# Fitting an antibody Fv to a DinI family protein

The target was a small DinI family protein, built from helices, strands and connecting loops.

Target sequence: MRIEIMLVKNQKTSQSVVDAFREEVDKRVIALFPNAVVQVRQGSYNKIEMPGVEVDEDRRRLNDLLQNVWADDSWLH

The starting binder was an antibody Fv: VH: EVQLVQSGAEVKKPGSSVKVSCKASGYSFSGYIMHWVRQAPGQGLEWIGEIEPKTGETKYNQKFKDRATLTVDKSTSTAYMELSSLRSEDTAVYYCARMAYFISYGGLDVWGQGTLVTVSS VL: DIQMTQSPSSVSASVGDRVTITCKASQSVSSYLAWYQQKPGKSPKLLIYKANNRASGVPSRFSDSGSGTDFTLTISSLQPEDFATYFCQQYDSSPYTFGGGTKVEIK

The site on the target included strand residues Ile5, Leu7 and Ile48, helix residues Asn63, Gln67 and Trp70, and loops carrying Lys12, Tyr45, Asn46 and Asp73. Numbering here runs sequentially along each chain and follows no antibody scheme. Every structure and outcome below came from computation, not measurement. Each step tested one swap on the incumbent, the best design up to that point.

## 1. Heavy-chain serine 104 to valine

Swapping serine 104 to valine, in CDR-H3, gave a binder predicted to be looser than the incumbent, here the starting design. The serine had hydrogen-bonded to the backbone of target Ile48. Valine has no hydroxyl for that bond, a plausible cause, although the variant could not be placed with confidence. Serine stayed.

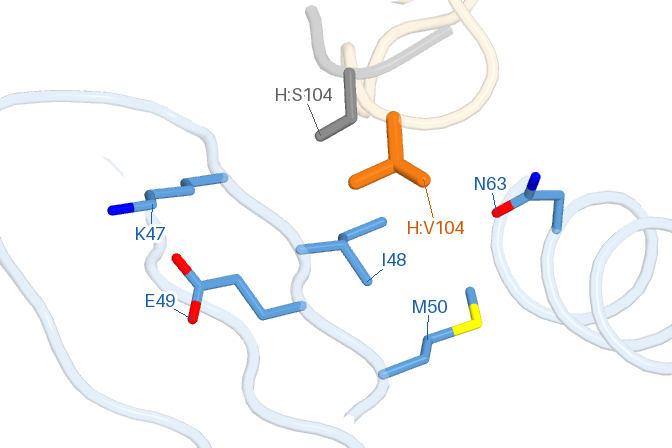
Heavy-chain serine 104 (gray) to valine (orange), with target residues including Lys47, Ile48 and Asn63 in blue. Only one of the repeated predictions is pictured each time, with dashes for its possible hydrogen bonds; the text follows the consensus of the predictions, so the two can differ.

## 2. Heavy-chain lysine 54 to arginine

Next to the incumbent, the lysine 54 to arginine variant was predicted to bind about equally well. In CDR-H2, both residues lay against target Trp70, hydrogen-bonded to its backbone and formed a salt bridge with target Asp73. Arginine also reached target Leu76, to no clear benefit. Either long, positive side chain seemed to serve, and lysine was kept.

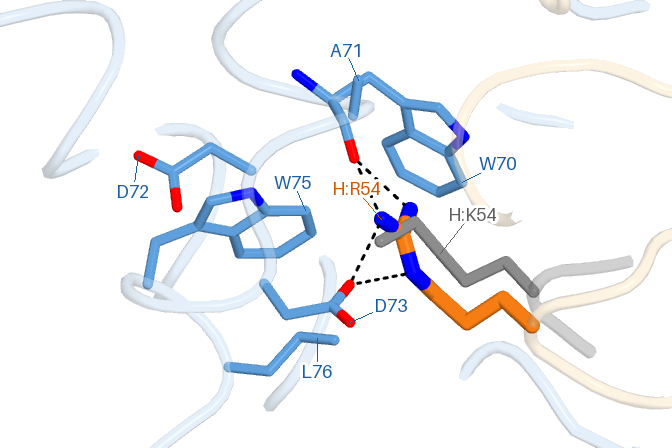
Heavy-chain lysine 54 to arginine, beside target Trp70, Asp73 and Leu76.

## 3. Heavy-chain serine 104 to alanine

If serine 104 went to alanine, the incumbent was expected to remain the better binder. No reliable pose emerged. Alanine removes the hydroxyl that bonded to target Ile48 and adds no bulk, which suggested that small size alone was not enough here. The swap was dropped.

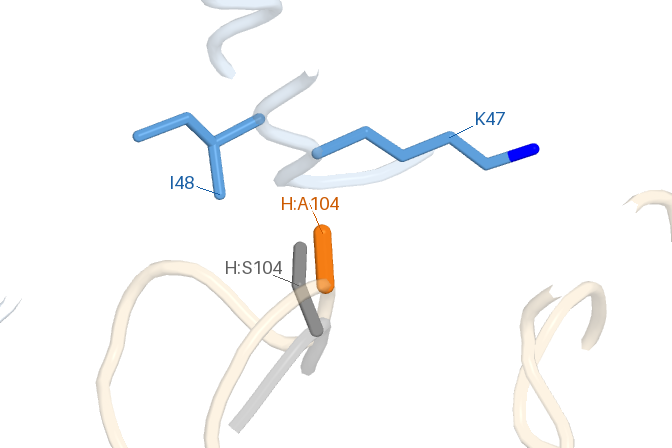
Heavy-chain serine 104 to alanine, beside target Lys47 and Ile48.

## 4. Heavy-chain serine 104 to leucine

For serine 104 to leucine, the prediction was looser binding than the incumbent's. Leucine's side chain could not supply the bond to target Ile48 either, and its placement was uncertain. Nonpolar replacements of three sizes had now lost, pointing to a preference for serine's polar hydroxyl. Serine remained.

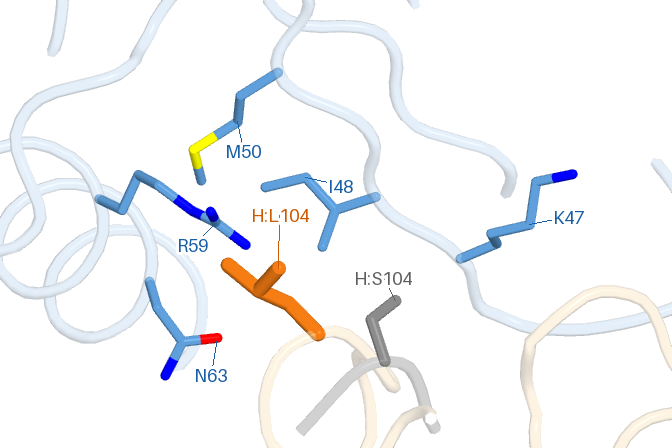
Heavy-chain serine 104 to leucine, near target Ile48, Met50 and Asn63.

## 5. Heavy-chain threonine 55 to leucine

Compared with the incumbent, the threonine 55 to leucine variant was predicted to bind better. Threonine, in CDR-H2, had rested only on target Lys12, whereas leucine also reached target Thr13 and Trp70. The longer nonpolar side chain probably buried more surface between the target's loop and helix.

Its neighbours gained too. Heavy-chain Lys54 added a hydrogen bond to the backbone of target Asp72 and contact with target Leu76, while the heavy-chain Gly56 backbone bonded to target Lys12. Heavy-chain Tyr32 lost contact with target Gln67. The Leu55 design became the incumbent.

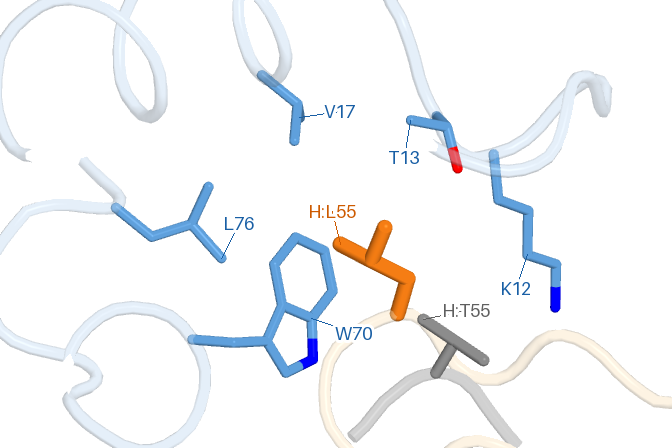
Heavy-chain threonine 55 to leucine, among target Lys12, Thr13, Val17 and Trp70.

## 6. Heavy-chain leucine 55 to aspartate

If leucine 55 went to aspartate, the incumbent was expected to be the better binder by far. Leucine had nestled against target Lys12, Thr13 and Trp70, while the variant had no trustworthy pose. A short, charged side chain probably gave up that packing and was costly to strip of water. Leucine stayed.

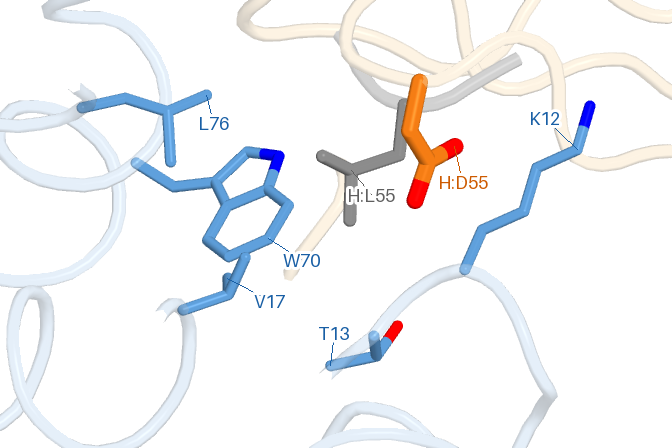
Heavy-chain leucine 55 to aspartate, laid onto the earlier design's pose near target Lys12, Thr13 and Trp70.

## 7. Heavy-chain serine 28 to threonine

Swapping serine 28 to threonine, in CDR-H1, left predicted binding roughly on par with the incumbent's. Serine had hydrogen-bonded to the backbone of target Ala71. Threonine leaned on that residue instead, and heavy-chain Ser30 took over the bond, which may have evened out the exchange. Ser28 was retained.

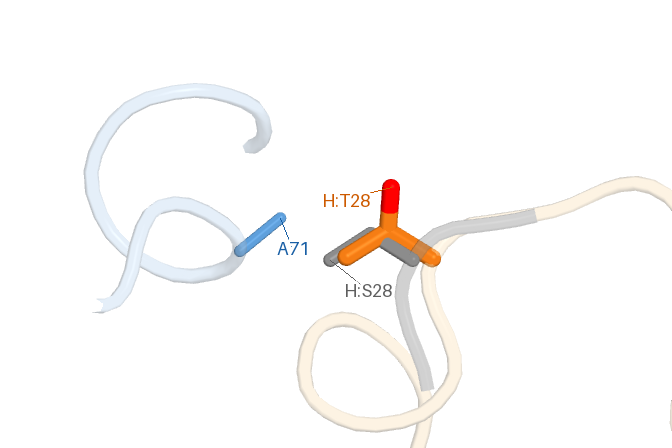
Heavy-chain serine 28 to threonine, beside target Ala71.

## 8. Heavy-chain tyrosine 101 to isoleucine

Next to the incumbent, the tyrosine 101 to isoleucine variant was modelled as binding about equally well. The CDR-H3 tyrosine had packed against target Leu7, Asn46 and Trp70, hydrogen-bonding to Asn46 and, through its own backbone, to target Gln67. Isoleucine touched target Asn46, Gln67 and Trp70 without either bond, and heavy-chain Tyr105 lost a bond to target Asp64. The tie suggested that these hydrogen bonds brought little net benefit. The incumbent stood.

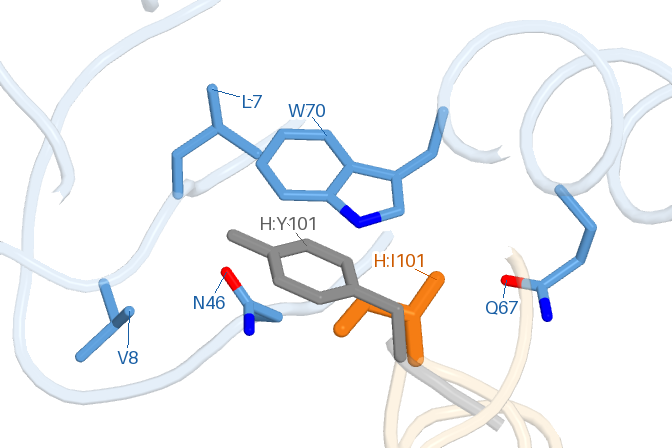
Heavy-chain tyrosine 101 to isoleucine, among target Leu7, Asn46, Gln67 and Trp70.

## 9. Heavy-chain isoleucine 103 to leucine

If isoleucine 103 went to leucine, the incumbent was expected to be roughly matched as a binder. Both CDR-H3 residues lay against target Tyr45 and made a backbone-to-backbone hydrogen bond with target Asn46, so the side chain's branching apparently mattered little. New bonds from heavy-chain Lys59 to the target Ser44 backbone, and from the heavy-chain Tyr101 backbone to target Asn46, brought no evident gain. Isoleucine stayed.

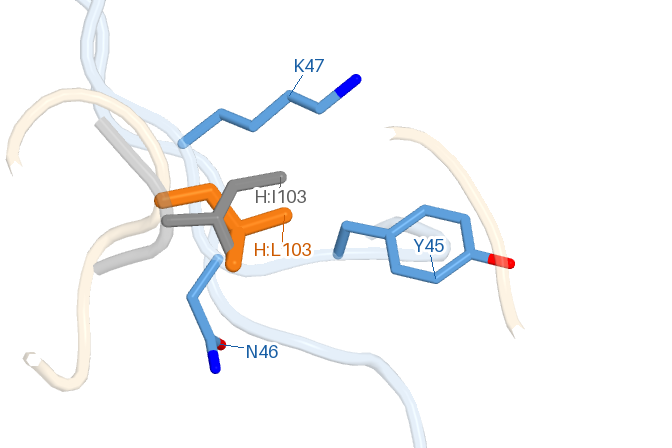
Heavy-chain isoleucine 103 to leucine, beside target Tyr45, Asn46 and Lys47.

## 10. Heavy-chain phenylalanine 102 to serine

For phenylalanine 102 to serine, the prediction was far looser binding than the incumbent's. This CDR-H3 ring had sat in a largely hydrophobic pocket formed by target Ile5, Leu7, Phe21, Asn46, Lys47 and Ile48. The variant's position was unresolved, but a small polar serine presumably could not fill that space. Phenylalanine was kept.

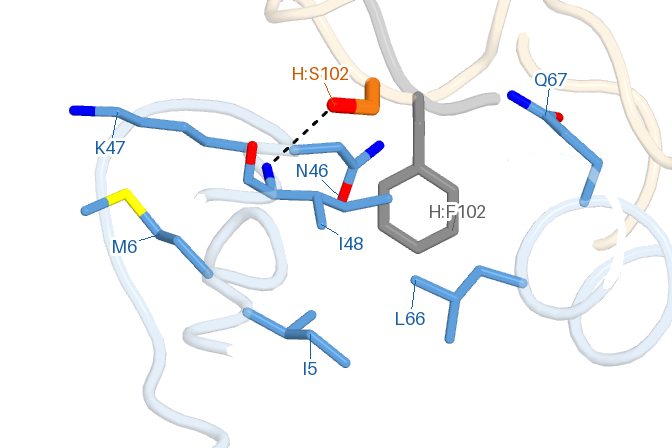
Heavy-chain phenylalanine 102 to serine, among target Ile5, Asn46, Ile48 and Leu66.

## 11. Heavy-chain tyrosine 105 to leucine

Set beside the incumbent, the tyrosine 105 to leucine variant was predicted to bind better. The CDR-H3 tyrosine had lain along target Asn63, Asp64 and Gln67, hydrogen-bonding to the backbones of the first two and to the Asp64 side chain. Leucine kept only the packing against Asn63 and Gln67, so the contacts did not explain the gain. Leu105 was carried forward alongside Leu55.

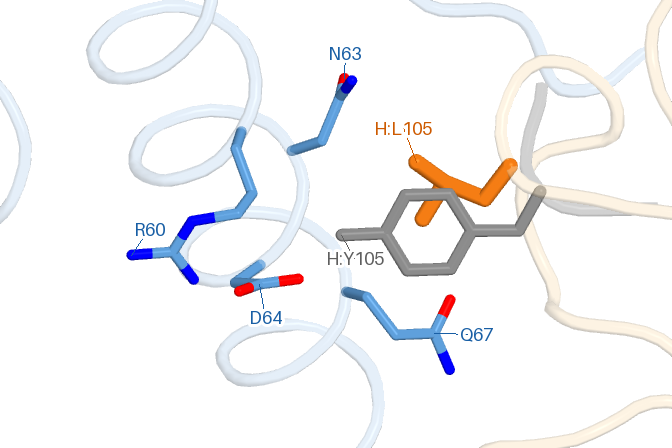
Heavy-chain tyrosine 105 to leucine, beside target Asn63, Asp64 and Gln67.

## 12. Heavy-chain glutamate 52 to lysine

If glutamate 52 went to lysine, the incumbent was expected to remain much the stronger binder. In the incumbent, this CDR-H2 glutamate touched target Trp70 and hydrogen-bonded to it. A carboxylate can accept a bond from tryptophan's ring NH, whereas a charged lysine side chain cannot. That loss or the charge reversal may have been responsible, though there was no dependable pose to check. Glutamate stayed.

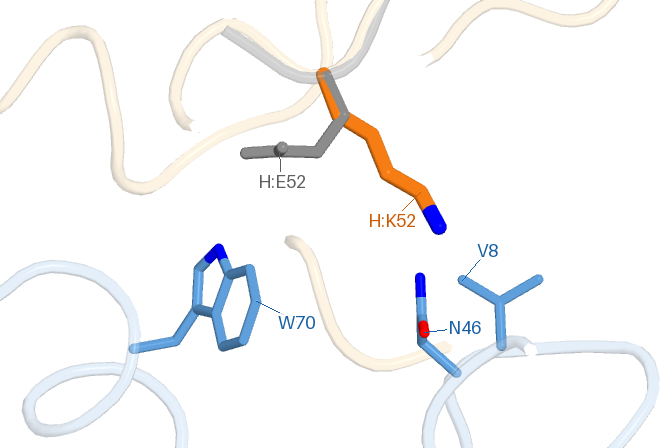
Heavy-chain glutamate 52 to lysine, laid onto the earlier design's pose near target Val8, Asn46 and Trp70.

## 13. Heavy-chain tyrosine 101 to phenylalanine

Swapping tyrosine 101 to phenylalanine gave a binder predicted to be far tighter than the incumbent. Removing the hydroxyl cost the hydrogen bond to target Asn46, but packing against target Leu7, Asn46 and Trp70 survived, as did the backbone bond to target Gln67. Light-chain Tyr32 now met target Tyr45, and light-chain Asp92 hydrogen-bonded to it, while heavy-chain Leu105 lost its packing against target Gln67.

The hydroxyl may have cost more to bury than its bond repaid, which would fit the tie in step 8, where isoleucine gave up ring and hydroxyl together. The light-chain contacts may also have helped. Phe101 joined the incumbent.

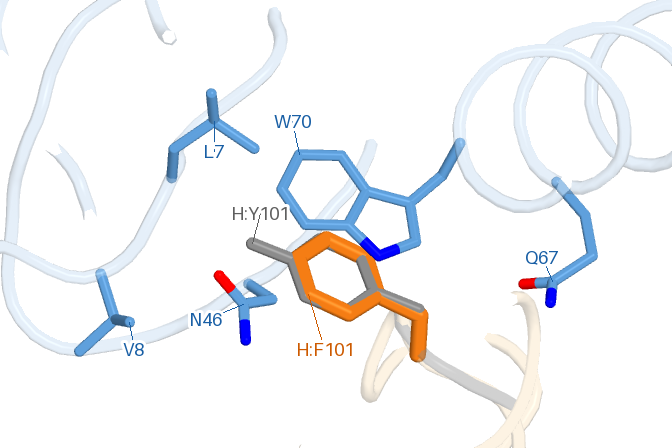
Heavy-chain tyrosine 101 to phenylalanine, among target Leu7, Asn46, Gln67 and Trp70.

## 14. Heavy-chain phenylalanine 101 to valine

Next to the incumbent, the phenylalanine 101 to valine variant was predicted to bind worse. Valine still touched target Asn46 and Trp70 but lost target Leu7 and the backbone bond to target Gln67. Heavy-chain Phe102 also lost contact with target Leu66 and Gln67. Heavy-chain Glu57 reached target Lys12, and heavy-chain Ser104 regained its bond to target Ile48, which the incumbent lacked, but these did not compensate. Valine was probably too short to replace the ring, and phenylalanine stayed.

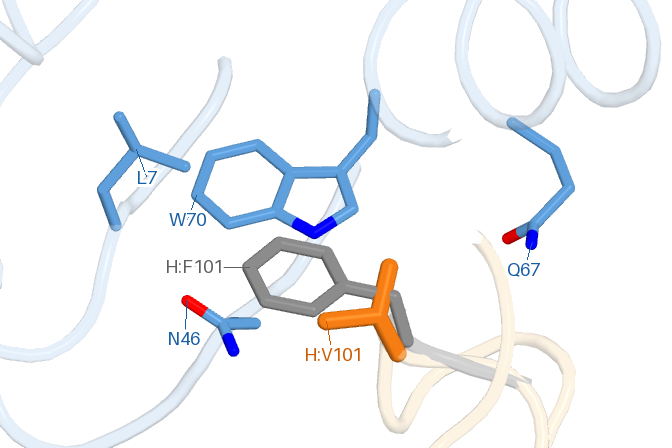
Heavy-chain phenylalanine 101 to valine, among target Leu7, Asn46, Gln67 and Trp70.

## 15. Heavy-chain alanine 100 to glycine

If alanine 100 went to glycine, the incumbent was expected to remain the better binder. Both CDR-H3 residues only grazed target Gln67, and the changes lay elsewhere. Heavy-chain Tyr32 and Leu105 gained contact with Gln67 as heavy-chain Phe102 lost it, and heavy-chain Ser104 bonded to target Ile48. Heavy-chain Ile103 left target Lys47, and light-chain Tyr32 left target Tyr45. These mixed changes offered no clear explanation, though glycine may have made the loop too flexible. Alanine stayed.

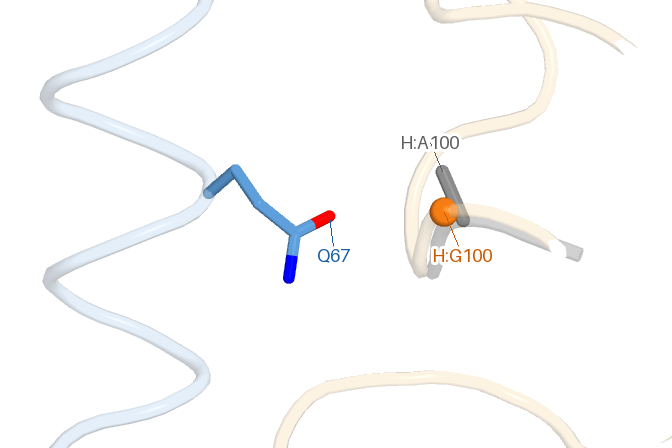
Heavy-chain alanine 100 to glycine, beside target Gln67.

## What the target wanted

The best design came from step 13 and carried three heavy-chain swaps: threonine 55 to leucine, tyrosine 105 to leucine and tyrosine 101 to phenylalanine. It was predicted to bind far better than the start, with a confidently modelled interface.

Final sequence: VH: EVQLVQSGAEVKKPGSSVKVSCKASGYSFSGYIMHWVRQAPGQGLEWIGEIEPKLGETKYNQKFKDRATLTVDKSTSTAYMELSSLRSEDTAVYYCARMAFFISLGGLDVWGQGTLVTVSS VL: DIQMTQSPSSVSASVGDRVTITCKASQSVSSYLAWYQQKPGKSPKLLIYKANNRASGVPSRFSDSGSGTDFTLTISSLQPEDFATYFCQQYDSSPYTFGGGTKVEIK

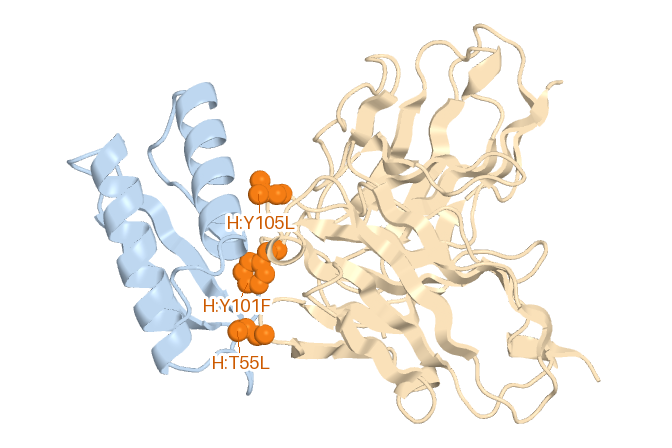
The whole final complex, with the target in pale blue, the binder in pale orange and the side chains that differ from the start as orange spheres.

The predictions favored a hydrophobic CDR-H3, with heavy-chain Phe102 in the pocket around target Ile5, Phe21 and Ile48, and heavy-chain Phe101, a ring without a hydroxyl, against target Leu7 and Trp70. Heavy-chain position 103 accepted isoleucine or leucine against target Tyr45, and heavy-chain position 105 preferred leucine to tyrosine. Around target Trp70, they favored leucine at heavy-chain 55, glutamate at 52, and either lysine or arginine at 54, paired with target Asp73. Serine and threonine served about equally at heavy-chain 28.

On the heavy chain, the predictions weighed most strongly against aspartate at 55, lysine at 52 and serine at 102. They also disfavored valine in place of phenylalanine at 101, glycine at 100 and nonpolar replacements for Ser104, although that serine was tested only in the starting design and its hydrogen bond was absent from the final model.